The target was the excinuclease ATPase subunit from Hirschia, possibly a single domain of it.

Target sequence: MSIKSLVLATSAVVLFSGVPTAQAASKPYVFSVADFMAKEENKSALDGFQFVWGKSASGSQIGDVSTGGRPANGFHKDIQASCERALLNSLIAMKDLAISKGASKVTGIHSSQGTDFNPATEYVCYKNKFVAKTPLNGTASN

Starting nanobody, numbered sequentially along the chain: QVQLQESGGGLVQPGGSLRLSCAASGTDFRFQVMGWYRQAPGKERELVASINEEGSTEYAESVEGRFTISRDNVKNTLYLQMNSLKPEDTAMYYCRDFMTDSWGQGTQVTVSS

The predicted pose of the binder on its target:
Amino acid sequence: MSIKSLVLATSAVVLFSGVPTAQAASKPYVFSVADFMAKEENKSALDGFQFVWGKSASGSQIGDVSTGGRPANGFHKDIQASCERALLNSLIAMKDLAISKGASKVTGIHSSQGTDFNPATEYVCYKNKFVAKTPLNGTASN
Amino acid sequence: QVQLQESGGGLVQPGGSLRLSCAASGTDFRFQVMGWYRQAPGKERELVASINEEGSTEYAESVEGRFTISRDNVKNTLYLQMNSLKPEDTAMYYCRDFMTDSWGQGTQVTVSS
């Protein structure tokens, strides 16, 4: 019947050996950068490293440290908590790369995907049932 | 490169048991969110069981109480213990790492009298 084509399409997606499979669809969530930074555990993990949010980079620009987002566990986890962990993971990755390039800060940090958010004060988290990610642009700077 | 290799499938009579294994490499297994899927002939691939890094689990209703997902972080191995097997459990079983979006090649389970 007509449902046969949907089943076959679904089967084709999951039958390929060696072919990359798509992640389950993720939903965007918008959260406050200030709320994230207010939590002591996040401040401590970032160890006082300077992050400047907004679309415009500042300082002496050294190089790009943008990330597609470091994953965080979303399975059986609170949405905001898992998104804040994903943000933390991404900022740590950006910090490490910036330090390796000789930078003292990351500037111009903003979500690289999403709509209807303020890039200076908010971030966009993509989460499905299992995983949260926060894709970010950013510039290593002095 | 993440690699996942399933094993332990086979032919078993109804009411029997099998234990599937999924050996993982190319990631830090301790921190992964893992799952087992299955696909029966002519059906969509379906999620059977999931486990996070802390050991929290979830099961499809059709297998709850009969199947147990577990992990061994020393051996970097995910397991599926399948008890009280039924003919409708016949399928190709796949291991998935949700964090890297990686799949194994599958292991066949056939339950027939």

All structures and outcomes described here are model predictions, and none was checked by experiment.

The first variant combined S56V in CDR2 with F98M in CDR3 and underperformed the starting design in silico. The binder's Ser56 had hydrogen-bonded to target His76, and its Phe98 had rested against target Phe130. The substitutions removed a hydroxyl and an aromatic ring, and the variant could not be placed reliably. Either loss may have mattered.

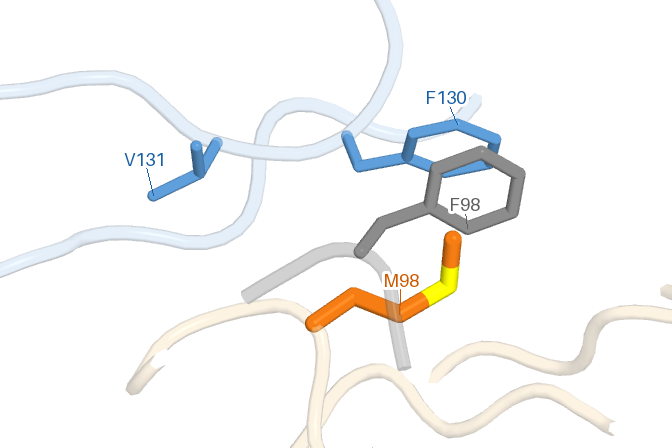
F98M beside target Phe130 and Val131, with the old side chain gray, the new one orange and target residues blue. Each close-up shows one of several predicted models, with close polar atoms joined by dashes; some don't hold up in repeat predictions, and the text doesn't count them.

N52T in CDR2 was predicted to impair binding severely. The binder's Asn52 had lain against target Phe75 and hydrogen-bonded to its backbone. No dependable pose emerged with threonine, whose shorter, branched side chain probably could not reproduce that arrangement.

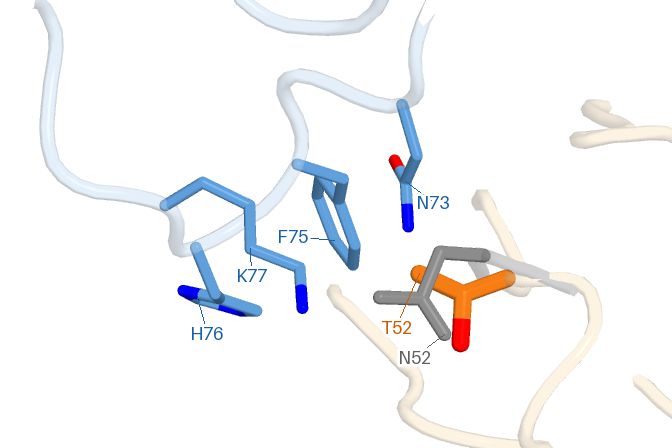
N52T with target Asn73, Phe75, His76 and Lys77.

With S50L in CDR2 and M99F in CDR3, the modelled interface deteriorated sharply. The binder's small Ser50 had sat against target Phe75, while its flexible Met99 had contacted target Pro71, Ala72 and Val131. Both replacements were bulkier and may have crowded these sites, but the pose was too uncertain to tell.

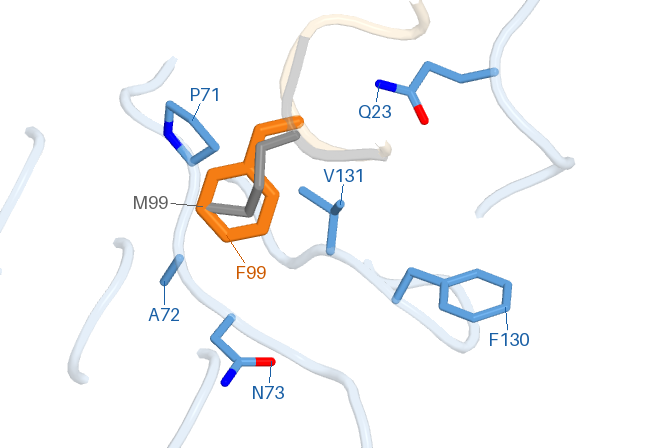
M99F laid onto the earlier pose, with target Gln23, Pro71, Ala72, Asn73, Phe130 and Val131.

The CDR2 pair N52D and E53D outperformed the starting design in silico and became the parent. In a shifted pose, binder Asp52 gave up the backbone hydrogen bond to target Phe75 but stayed against that residue, and it now touched and hydrogen-bonded to target Asn73. Binder Asp53 kept the hydrogen bond to Asn73 that glutamate had made, though with less packing. The binder's Ser56 gained contact with Phe75, its Val33 lost it, and its Trp103 left target Thr21. Two short carboxylates may have suited the Asn73 amide, but their contributions could not be separated.

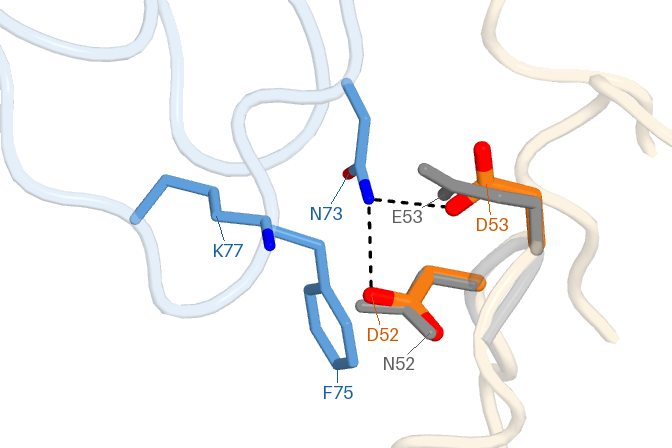
N52D and E53D with target Asn73, Phe75 and Lys77, the old binder laid onto the new pose.

D53S with F98L made the modelled interaction much weaker. Binder Ser53 only grazed target Asn73, without aspartate's hydrogen bond, while Leu98 still met target Phe130, though with no ring of its own. The pose moved, and binder Met99 lost a contact with Asn73. Either substitution could have been responsible.

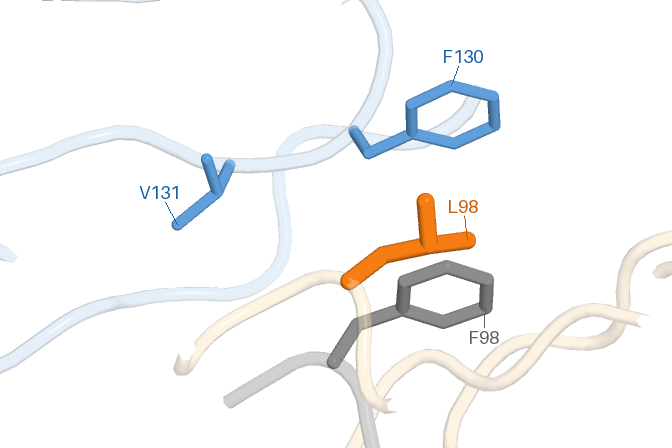
F98L with target Phe130 and Val131.

V33P in CDR1 together with F98W was predicted to destabilize the complex greatly. In the parent, binder Val33 had touched target Asn73 and Phe130, and Phe98 had also leaned on Phe130. Proline might have distorted the backbone, or tryptophan might have been too large; there was no reliable pose to decide between them.

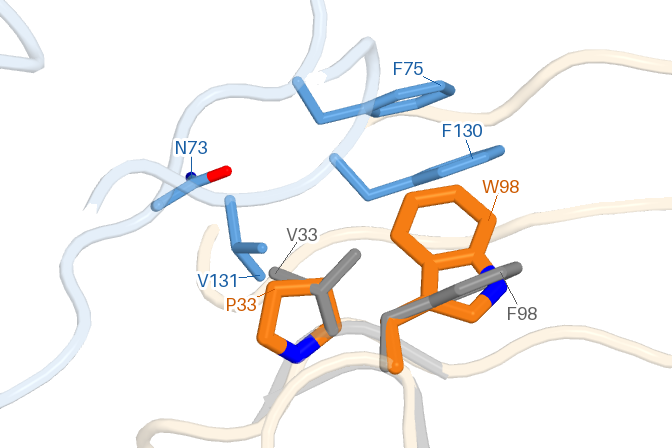
V33P and F98W laid onto the earlier pose, with target Asn73, Phe75, Phe130 and Val131.

A variant carrying T57S in CDR2 and D101F in CDR3 underperformed the parent by a wide margin in silico. The binder's Thr57 had only brushed target Phe75 and His76, and its Asp101 had no consistent partner. These sparse contacts did not explain why the variant's placement became uncertain.

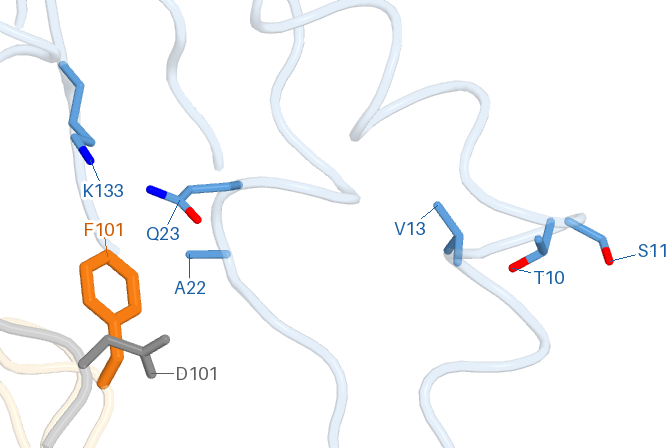
D101F with target Thr10, Ser11, Val13, Ala22, Gln23 and Lys133.

S50W plus D53E was predicted to impair binding heavily, and gave no trustworthy pose. Binder Ser50 had lain at the edge of target Phe75 and Phe130, where an indole may not have fitted. Glutamate at binder position 53 had hydrogen-bonded to target Asn73 in the starting design, making tryptophan the likelier cause, although it was not tried alone.

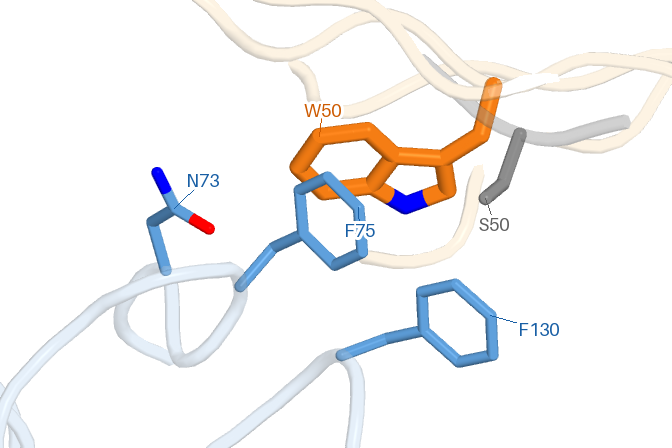
S50W with target Asn73, Phe75 and Phe130.

After the CDR3 substitutions F98Q and D101V, the modelled interface deteriorated greatly. Binder Gln98 still reached target Phe130, and Val101, like the aspartate before it, had no stable contact. However, the pose shifted, parting binder Val33 and framework Leu47 from Phe130, and Ser56 from target Phe75. A polar amide may have supported this hydrophobic cluster poorly, though the lost charge at 101 could also have contributed.

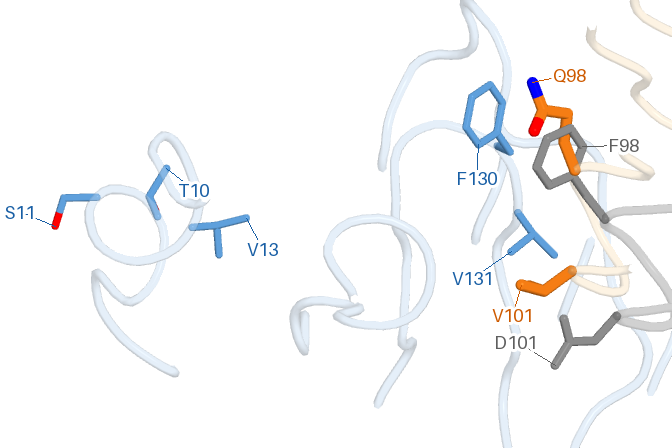
F98Q and D101V with target Thr10, Ser11, Val13, Phe130 and Val131.

E54Q alone, in CDR2, made the modelled interaction far weaker. The binder's Glu54 had formed a salt bridge with target Lys77, and the variant had no well-defined pose. Because glutamine keeps nearly the same shape without the charge, the result suggested that the charge itself was important.

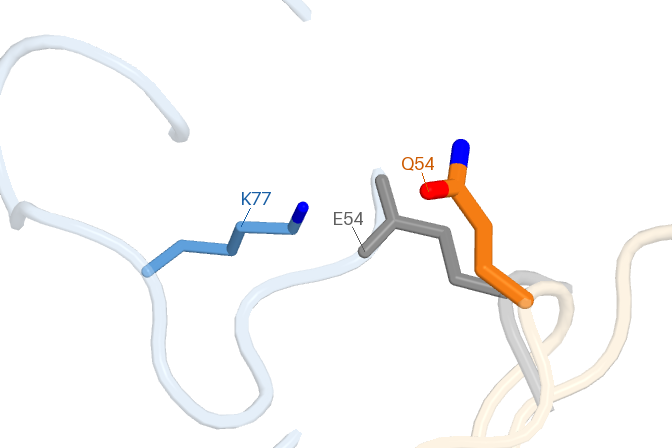
E54Q with target Lys77.

Pairing S50L with T57N was predicted to destabilize the complex substantially. Both binder residues had made only glancing contacts, Ser50 with target Phe75 and Phe130, and Thr57 with Phe75 and His76. The variant could not be positioned with confidence. Every enlargement at 50 had fared badly, hinting at limited room, but each had come with a second substitution.

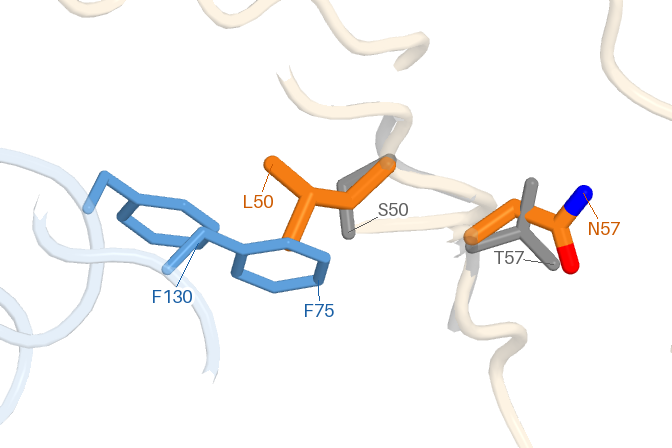
S50L and T57N laid onto the earlier pose, with target Phe75 and Phe130.

V33K with D52S strongly underperformed in silico, leaving the pose unresolved. Lysine put a long, charged side chain where binder Val33 had met target Asn73 and Phe130. Serine removed the carboxylate through which binder Asp52 had hydrogen-bonded to Asn73, and offered less surface to target Phe75. Both plausibly disturbed the site around Asn73.

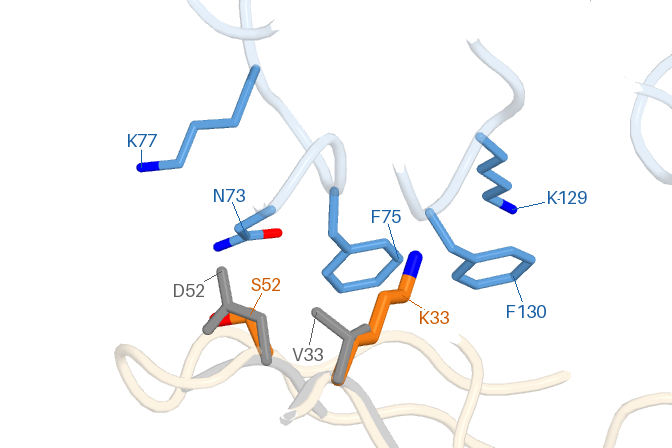
V33K and D52S laid onto the earlier pose, with target Asn73, Phe75, Lys77, Lys129 and Phe130.

D53S combined with F98Y was predicted to improve binding, and this variant became the parent. Binder Ser53 again lost the hydrogen bond to target Asn73, while Tyr98 maintained contact with target Phe130. The pose shifted, and binder Leu47 left Phe130. The variant differed from the much poorer D53S and F98L pair only at 98, so tyrosine was clearly favored over leucine there, perhaps for its aromatic ring. Whether tyrosine or serine drove the gain over the previous parent remained open.

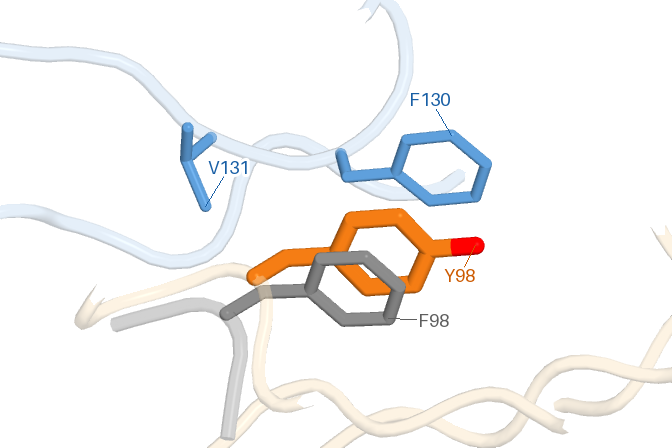
F98Y with target Phe130 and Val131.

With E54W and Y98I, the modelled interaction became much weaker, and no credible pose was found. The substitutions removed the binder's salt bridge to target Lys77 and its ring beside target Phe130. The result agreed with earlier variants at both positions but could not apportion the loss.

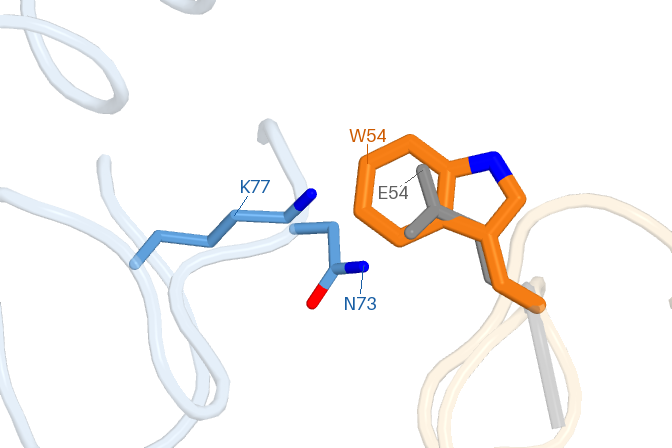
E54W laid onto the earlier pose, with target Asn73 and Lys77.

D101E improved the modelled interface and was carried forward. Binder Asp101 had been in marginal contact with target Gln23, and Glu101 had no persistent target contact. The gains appeared elsewhere: the binder's framework Tyr37 met target Ala22, and its CDR3 Arg96 hydrogen-bonded to Gln23. The longer acidic side chain may have acted indirectly, letting its neighbors settle against the target.

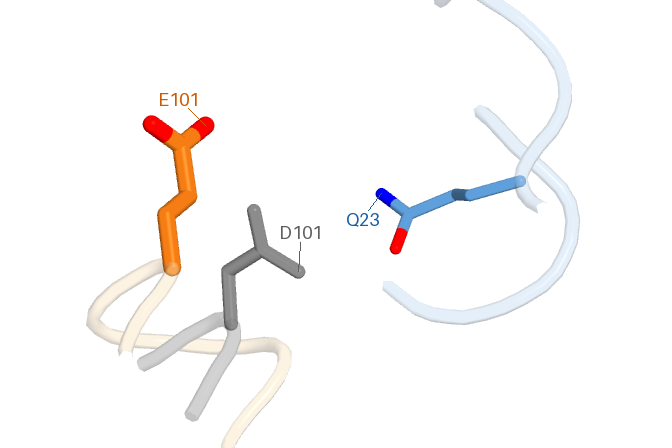
D101E with target Gln23.

That variant was the best overall, carrying N52D, E53S, F98Y and D101E relative to the start. It far outperformed the starting design in silico, although its predicted interface was only moderately confident.

Final sequence: QVQLQESGGGLVQPGGSLRLSCAASGTDFRFQVMGWYRQAPGKERELVASIDSEGSTEYAESVEGRFTISRDNVKNTLYLQMNSLKPEDTAMYYCRDYMTESWGQGTQVTVSS

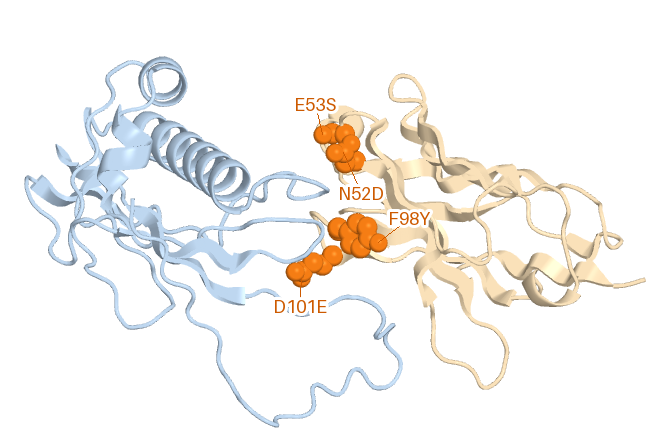
The final complex, with the target pale blue, the binder pale orange and side chains differing from the start as orange spheres.

On this loop-built target site, the predictions favored acidic and small polar residues in CDR2. Binder Asp52 hydrogen-bonded to target Asn73, and Glu54 paired with target Lys77. Binder Ser56 and Glu58 hydrogen-bonded to target His76, and Glu58, which was never varied, also formed a salt bridge with target Lys129. Binder Ser50, Asp52, Ser56 and Glu58 together surrounded target Phe75, while position 53 could do without its hydrogen bond, at least alongside Tyr98.

For the hydrophobic part, the predictions favored tyrosine or phenylalanine at binder position 98 against target Phe130, compact Val33 beside it, and flexible Met99 against target Pro71, Ala72 and Val131. Glutamate was preferred to aspartate at 101, accompanying the contacts of binder Tyr37 and Arg96 with target Ala22 and Gln23.

The clearest changes to avoid were neutralizing binder Glu54, placing threonine at 52 and choosing leucine over tyrosine at 98. Bulk at 50, proline or lysine at 33, phenylalanine at 99, hydrophobic residues at 101, changes at 56 or 57 and the other replacements at 98 were also disfavored, but only in paired substitutions, so those warnings were less certain.